User: A helical threonine on a bacterial Trp operon repressor homolog sits amid the contacts of this nanobody. Here are the sequences, each numbered sequentially rather than by an antibody scheme.

Target: MEFFMKHTWKLFLDLCLSAKNTDELSKVLDCFLTIEEKNDIADRYLIIKSLLDEKQTQRDIAETLNVSIAKITRGSNALKIIDPKLKSFLEKNMV

Starting nanobody: EVQLVESGGGVVQPGGSLRLSCVASRIEVEYRVIAWYRQTPGNQRDWLATIISDGKINYADSVKGRFTVSRDNAKNTVYLQMNSLRPEDTALYYCRDFVGSYWGQGTLVTVSS

Predicted structure:
């Protein structure tokens, strides 16, 4: 699975990069994501941002954002394994 | 630094209504996670409701159906409309910019006959 997904996944990423602005990218993503999948990505964004901020407890995140502890744990584990350059990029560019 | 100012608290009879305001500065509420909490003496702050940057709103079960959150981006303000108030709603009410964990000073709501 991972091997096959890597090639097609790159084709998808290249399609996203061809979008000229946020509106165009949103329309492209509408073809591939359900409303539920978009919500999960939005939840993941807020979880990652909150975890990088380090000013909230995981219980606080779960309650206030209405997300499961499992989603928060998954986000926390993902941040432990990313390289420092990517972490810095996220810290600078997430709002 | 981020500043949040709550207002609109007061004394109201059971069954009454109040509208609280949270006016923000140095952030744009449209792009933030803003949440409402309340606190009684000797207790931790209780979460009530959250409005997320995309406009999605979540409520605690204890206030669902009675409290409504709304946002006015032009005034940089988040509101908490409280209806069908009960004596147990008596508390100090706070808004919070969740990601940065910035709190307002609170506005007091007293529900008594």
């Amino acid at each position: 699975m991972e091997f096959f997904m890597k090639h097609t996944w790159k084709l998808f990423l290249d399609l996203c990069l061809s979008a000229k602005n946020t509106d165009e990218l949103s329309k492209v993503l509408d073809c591939f994501l359900t409303i539920e999948e978009k919500n999960d990505i939005a939840d993941r964004y807020l979880i990652i941002k909150s975890l990088l901020d380090e000013k909230q407890t995981q219980r606080d995140i779960a309650e206030t954002l209405n997300v499961s502890i499992a989603k928060i744990t998954r986000g926390s584990n993902a941040l432990k394994i990313i390289d420092p350059k990517l972490k810095s990029f996220l810290e600078k560019n997430m709002v | 630094e981020v500043q949040l100012v709550e207002s609109g608290g007061g004394v109201v009879q059971p069954g009454g209504s109040l509208r609280l305001s949270c006016v923000a500065s140095r952030i744009e509420v449209e792009y933030r996670v803003i949440a409402w909490y309340r606190q009684t003496p000797g207790n931790q702050r209780d979460w009530l409701a959250t409005i997320i940057s995309d406009g999605k709103i979540n409520y605690a079960d204890s206030v669902k159906g009675r409290f409504t959150v709304s946002r006015d981006n032009a005034k940089n303000t988040v509101y908490l409309q409280m209806n069908s108030l009960r004596p147990e709603d008596t508390a100090l009410y706070y808004c919070r910019d969740f990601v940065g964990s910035y709190w307002g000073q609170g506005t007091l709501v007293t529900v008594s006959s």

How do they meet?

Expert: All structures and outcomes here are model predictions, untested by experiment. That threonine, target T64, hydrogen-bonds to binder Y37 and T50 and touches binder W47. In CDR3, binder F98 lies against target Q56, D60, I61, T64 and L65, while binder R96 forms a salt bridge with D60.

User: If the binder had A35S in CDR1 and G100W in CDR3, would it be predicted to lose grip?

Expert: Yes, its modelled grip loosens sharply, leaving no reliable pose. A35 only grazes target T64, and G100 grazes target D53, K55 and Q56. These small residues may have little room to grow, though the pairing hides which mutation matters.

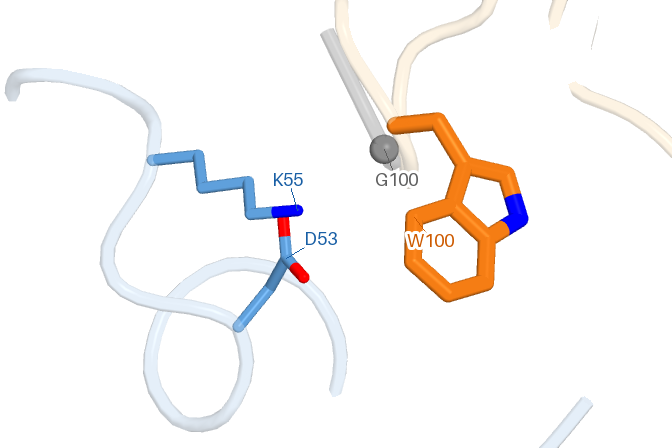
G100W overlaid on the earlier pose near target D53 and K55, with the old side chain gray, the new one orange and target residues blue. Here and below, any dashes link polar atoms that lie close in one sampled model; the text goes by what most predictions agree on, which may be fewer bonds.

User: Is binding predicted to be better with N58Y in CDR2 and F98Y?

Expert: No, far worse, and the placement becomes uncertain. Binder N58 hydrogen-bonds to target N66, which a bulky tyrosine might not manage. Tyrosine at 98 also brings a hydroxyl toward the nonpolar side chains of target I61 and L65. Either could be costly.

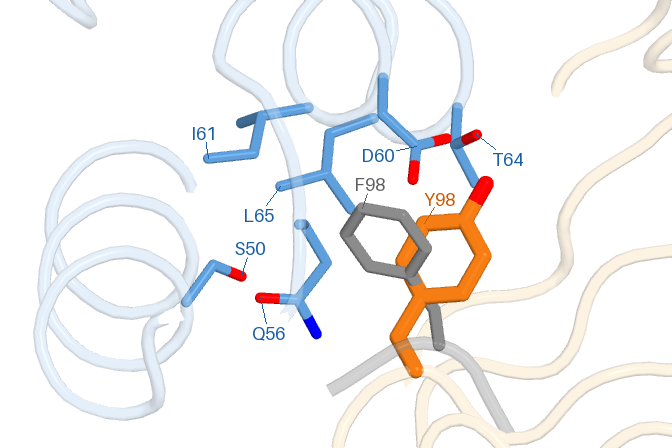
F98Y overlaid on the earlier pose among target Q56, D60, I61, T64 and L65.

User: Do R96K and F98A strengthen or weaken the modelled complex?

Expert: They weaken it greatly, and no dependable pose emerges. Lysine keeps the positive charge but may not reproduce arginine's reach to target D60. Alanine removes the ring covering target I61, T64 and L65.

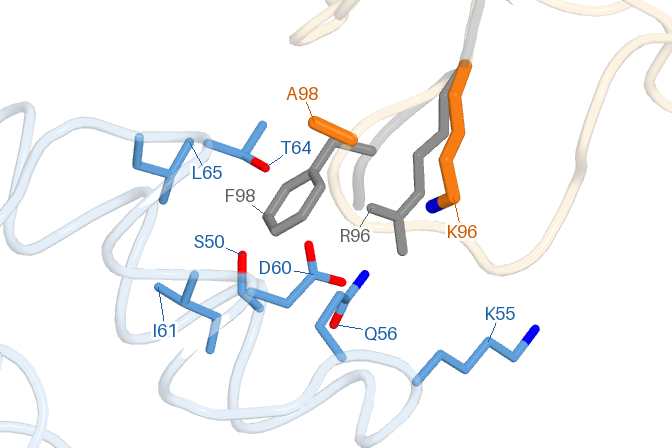
F98A and R96K overlaid on the earlier pose near target D60, I61, T64 and L65.

User: Would F98I with V99S, both in CDR3, be a stronger or weaker candidate?

Expert: Much weaker, the prediction suggests, with no settled arrangement. Isoleucine is hydrophobic but lacks phenylalanine's broad face. Serine gives up the nonpolar surface that binder V99 rests on target K49. Both changes plausibly thin the packing.

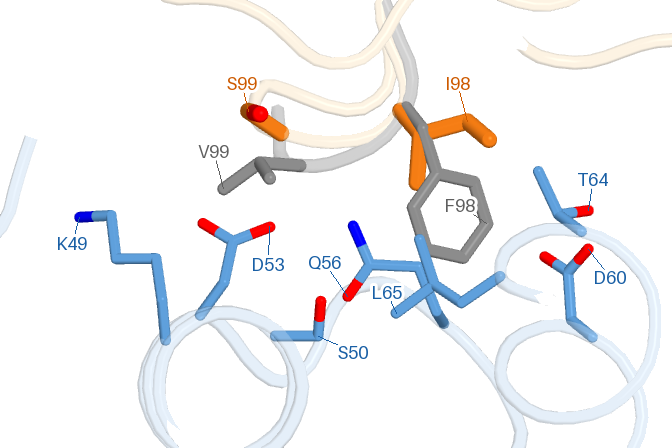
F98I and V99S overlaid on the earlier pose near target K49, Q56, T64 and L65.

User: Claim: R96Q with F98W is a better predicted binder than the current lead. Agree?

Expert: Disagree; it is predicted to bind far worse and cannot be placed reliably. Neutral glutamine cannot form the salt bridge to target D60, and tryptophan enlarges the ring beside target I61 and L65. This design cannot separate those effects.

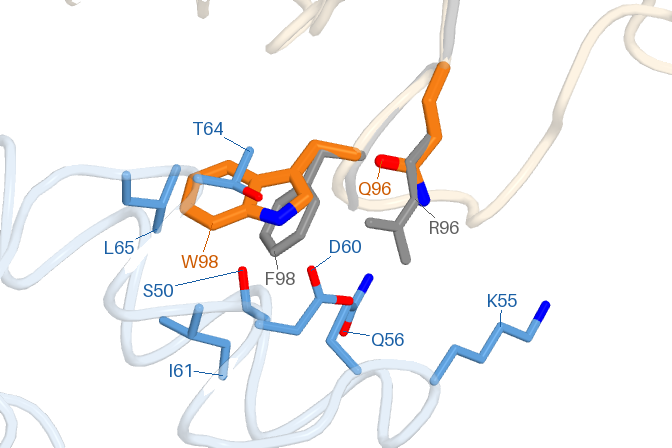
F98W and R96Q overlaid on the earlier pose near target Q56, D60, I61 and L65.

User: Would A35P with F98Y loosen the predicted grip?

Expert: Yes, severely, and the pose is unresolved. Proline could distort the binder's strand near target T64. Tyrosine at 98 has now fared badly with different partners, which casts suspicion on it without isolating it.

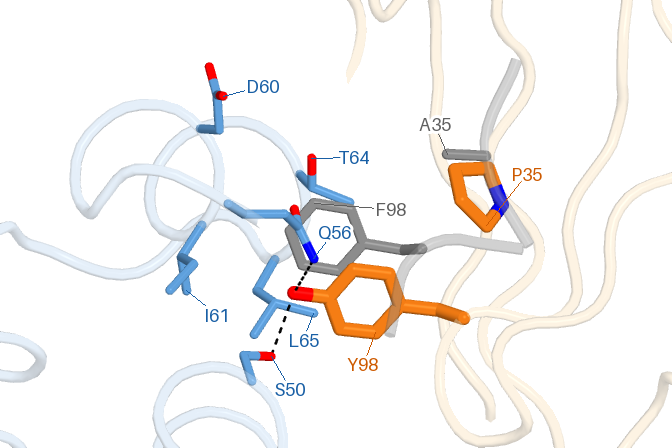
F98Y and A35P with target Q56, D60, I61, T64 and L65.

User: Is the binder expected to do better with I52M and K56R in CDR2?

Expert: Yes, better, and this design becomes the current lead. Binder I52 only brushes target L65, whereas flexible methionine settles against it. Binder K56 has no steady partner, but arginine lies along target N39 and forms a salt bridge with target D43. Both gains plausibly help, and both mutations carry forward.

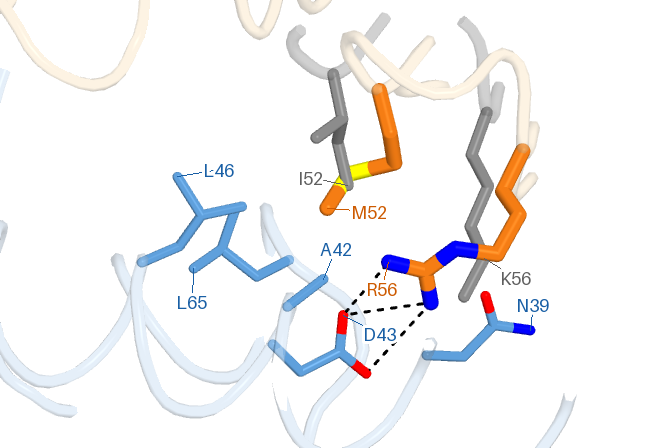
I52M and K56R with target N39, A42, D43, L46 and L65.

User: Do R96A and S101T in CDR3 strengthen or weaken the predicted complex?

Expert: They weaken it markedly, leaving no trustworthy pose. Alanine cannot pair with target D60, while threonine adds a branch where binder S101 touches target K55. Every replacement of binder R96 has accompanied a steep decline, suggesting that its salt bridge matters.

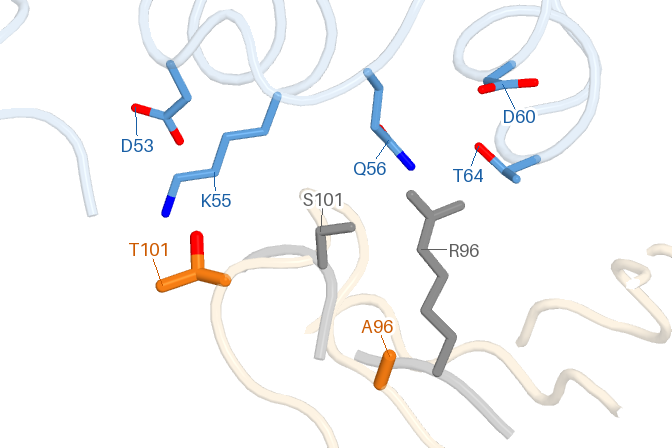
R96A and S101T with target D53, K55, Q56, D60 and T64.

User: Would M52R with F98W be a stronger or weaker candidate?

Expert: Weaker, by the prediction. Binder R52 trades methionine's packing on target L65 for a hydrogen bond to its backbone and a salt bridge with target D43. Binder W98 keeps the backbone bond to target Q56 and reaches target S50, but no longer rests on D60. Binder N58 moves its hydrogen bond from target N66 to the T64 backbone. The new polar contacts may not repay the lost ones.

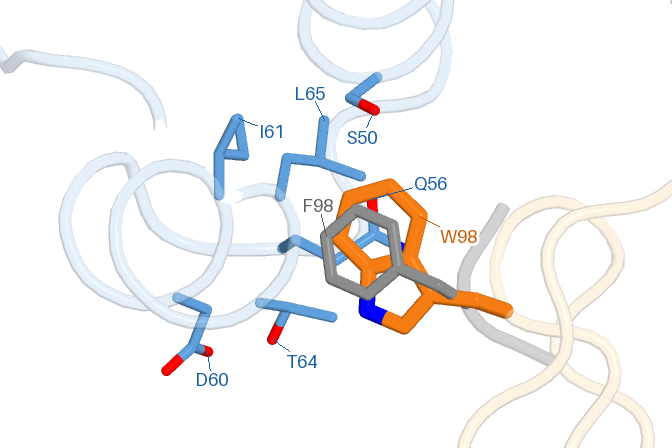
F98W with target S50, Q56, D60, I61, T64 and L65.

User: Claim: R56G with N58R beats the current lead in predicted binding. Agree?

Expert: Disagree; it is predicted to bind far worse. Glycine abandons target N39 and D43. Binder R58 takes over the D43 salt bridge, bonds to the target L65 backbone and touches target N66, though without the old hydrogen bond. Binder W47 gains contact with N66, while binder T50 loses its packing on target T64. Apparently, supplying the salt bridge from elsewhere is not enough.

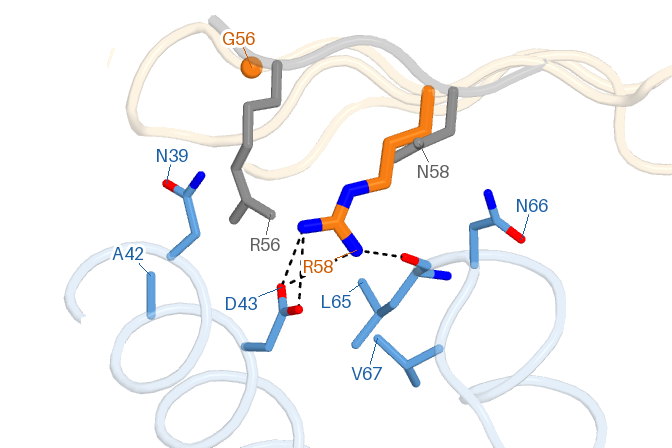
N58R and R56G with target N39, D43, L65 and N66.

User: Would A35E with D54N in CDR2 cost the binder grip in the model?

Expert: Yes, a great deal, and no clear pose remains. Binder D54 only skims target N39, and asparagine removes its charge while keeping its shape. Glutamate at 35 looks more disruptive, since it may bury a charge beside target T64.

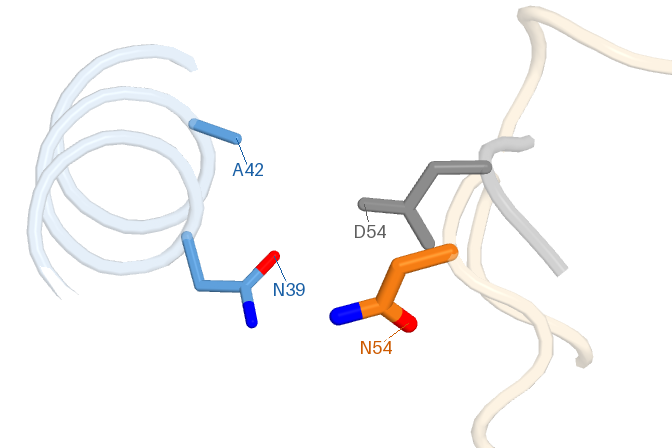
D54N with target N39 and A42.

User: Is predicted binding better with N58L and F98W?

Expert: Yes, better, and both mutations join the current lead. Binder L58 gives up the hydrogen bond to target N66 for hydrophobic contact with target L65. Binder W98 spans target S50, Q56, I61, T64 and L65 and keeps the Q56 backbone bond. It also hydrogen-bonds to target D60, presumably through the ring NH that phenylalanine lacks. Tryptophan appeared in poorer designs too, so its value may depend on the accompanying residues.

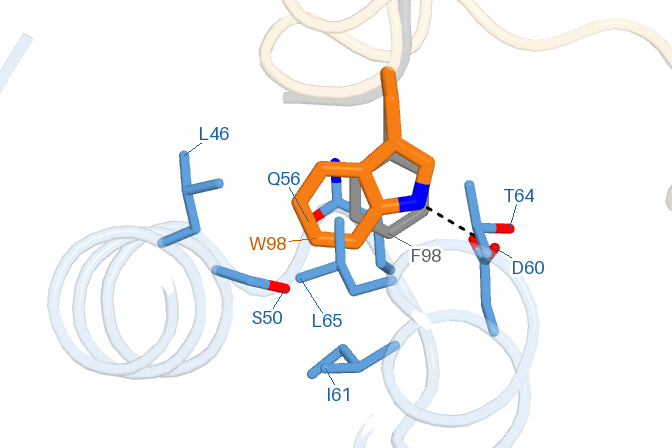
F98W with target S50, Q56, D60, I61, T64 and L65.

User: Do T50N in CDR2 and G100D strengthen or weaken the computed complex?

Expert: They weaken it drastically, and its geometry becomes uncertain. Binder T50 hydrogen-bonds to the target T64 backbone, a contact that asparagine's different reach could spoil. Aspartate at 100 might seem suited to nearby target K55, but it sacrifices glycine's backbone freedom.

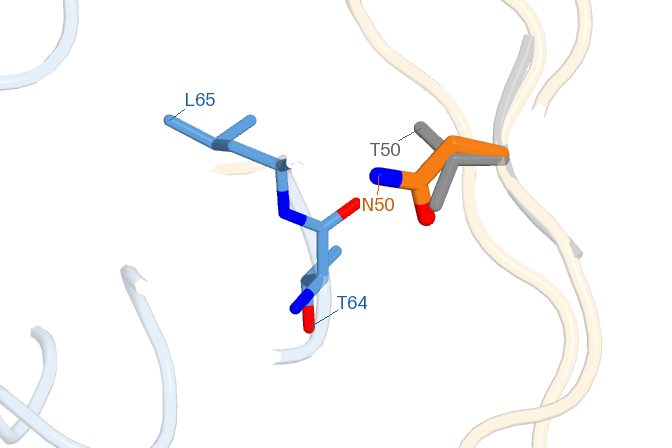
T50N overlaid on the earlier pose beside target T64 and L65.

User: Would A35V with G100K be a stronger or weaker candidate?

Expert: Far weaker in the prediction, without a credible pose. Valine adds branching where alanine just reaches target T64, and lysine puts a positive charge near target K55. Crowding or repulsion could be responsible.

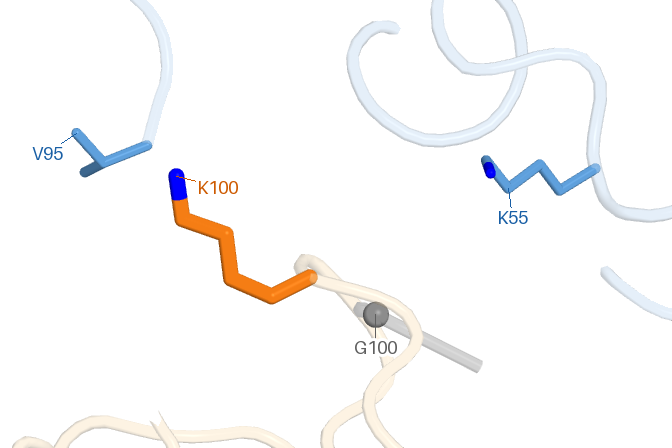
G100K with target K55 and V95.

User: Claim: R56H with S101Y is a better predicted binder than the current lead. Agree?

Expert: Disagree; expected binding is far worse, with no reliable placement. Histidine is shorter than arginine and mostly neutral, so it probably loses the salt bridge to target D43. Tyrosine adds bulk where binder S101 lightly touches target K55 and Q56.

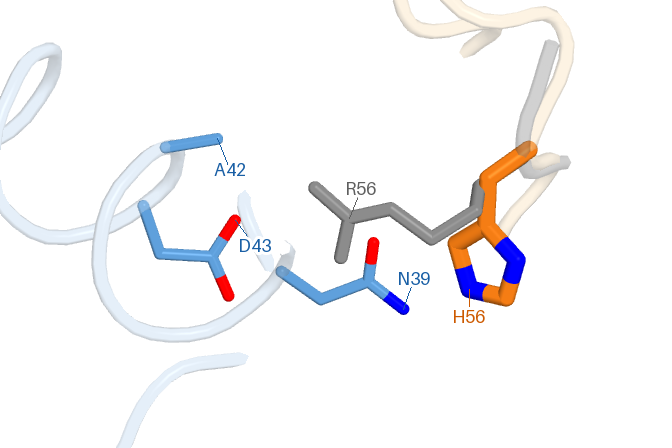
R56H overlaid on the earlier pose near target N39, A42 and D43.

User: Would M52H with D54E loosen the modelled grip?

Expert: No, it tightens, and this design becomes the current lead. Binder H52 only brushes target D43, L46 and L65, where methionine sat firmly against L65. Binder E54 skims target N39 and A42, as aspartate did. The contacts do not explain the gain.

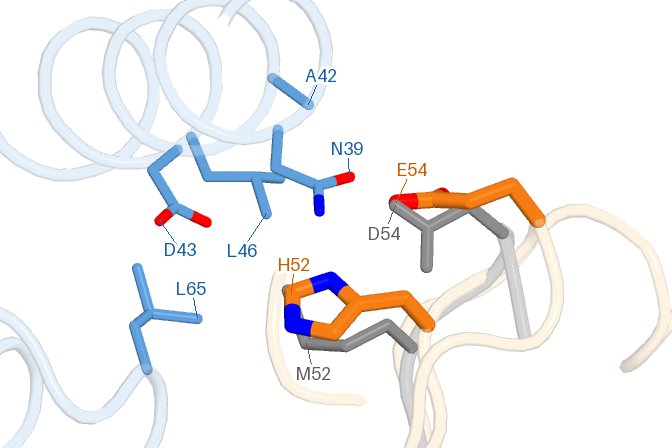
M52H and D54E with target N39, A42, D43, L46 and L65.

User: Is the binder predicted to do better with A35G and G100P?

Expert: No, far worse. Glycine at 35 loses the light contact with target T64. Binder P100 grazes target K49 and D53 instead of K55, while binder V99 gains contact with D53 but loses the backbone hydrogen bond it makes to target Q56 in the current lead. Proline's rigidity may be reshaping the loop.

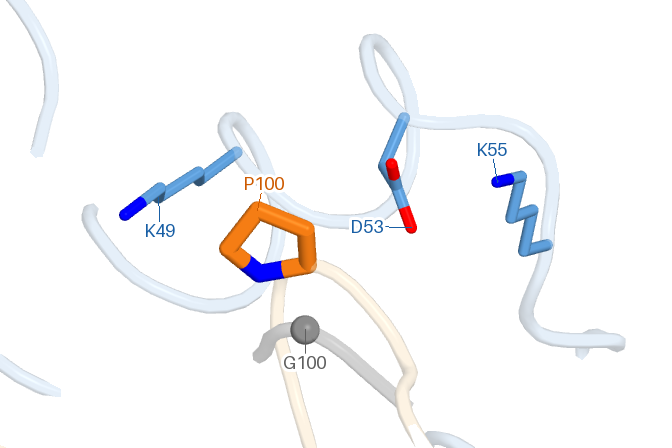
G100P with target K49, D53 and K55.

User: Do A35L and G100N strengthen or weaken the predicted complex?

Expert: They weaken it heavily, and no convincing pose forms. Leucine may crowd target T64, while asparagine near target K55 may restrict a turn that glycine allows.

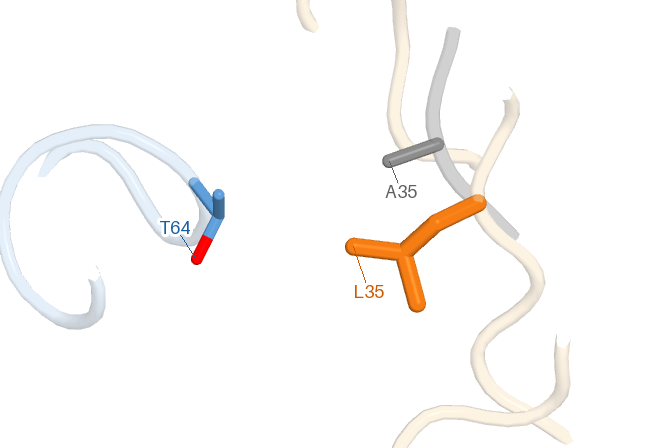
A35L beside target T64.

User: Which design comes out best overall?

Expert: The one carrying I52H, D54E, K56R, N58L and F98W. It is predicted to bind far better than the start, with a confidently modelled interface.

Final nanobody: EVQLVESGGGVVQPGGSLRLSCVASRIEVEYRVIAWYRQTPGNQRDWLATIHSEGRILYADSVKGRFTVSRDNAKNTVYLQMNSLRPEDTALYYCRDWVGSYWGQGTLVTVSS

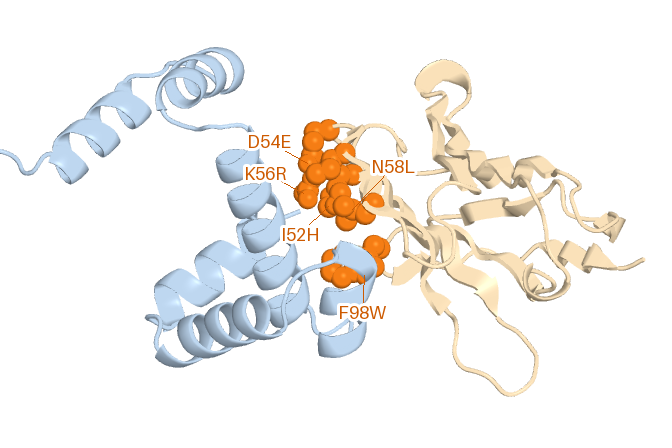
The whole final complex, with the target pale blue, the binder pale orange and side chains that differ from the start as orange spheres.

User: What does this target want from a binder?

Expert: The predictions favor a large aromatic residue at binder position 98, tryptophan in the best design, covering target I61, T64 and L65 and hydrogen-bonding to Q56 and D60. They favor arginines at binder 96 and 56, paired with target D60 and D43 respectively. Binder Y37 and T50 supply hydrogen bonds to target T64, with binder W47 against E63 and T64. Hydrophobic binder V33, L58 and V99 meet target L46, L65 and K49 respectively. Binder H52 and E54 belong to the best design, for unclear reasons.

The predictions argue against replacing either arginine, putting a smaller side chain or tyrosine at 98, or changing binder A35 or G100, whose light contacts do not seem to mean spare room. Because every mutation came with a partner, each single-position preference remains an inference.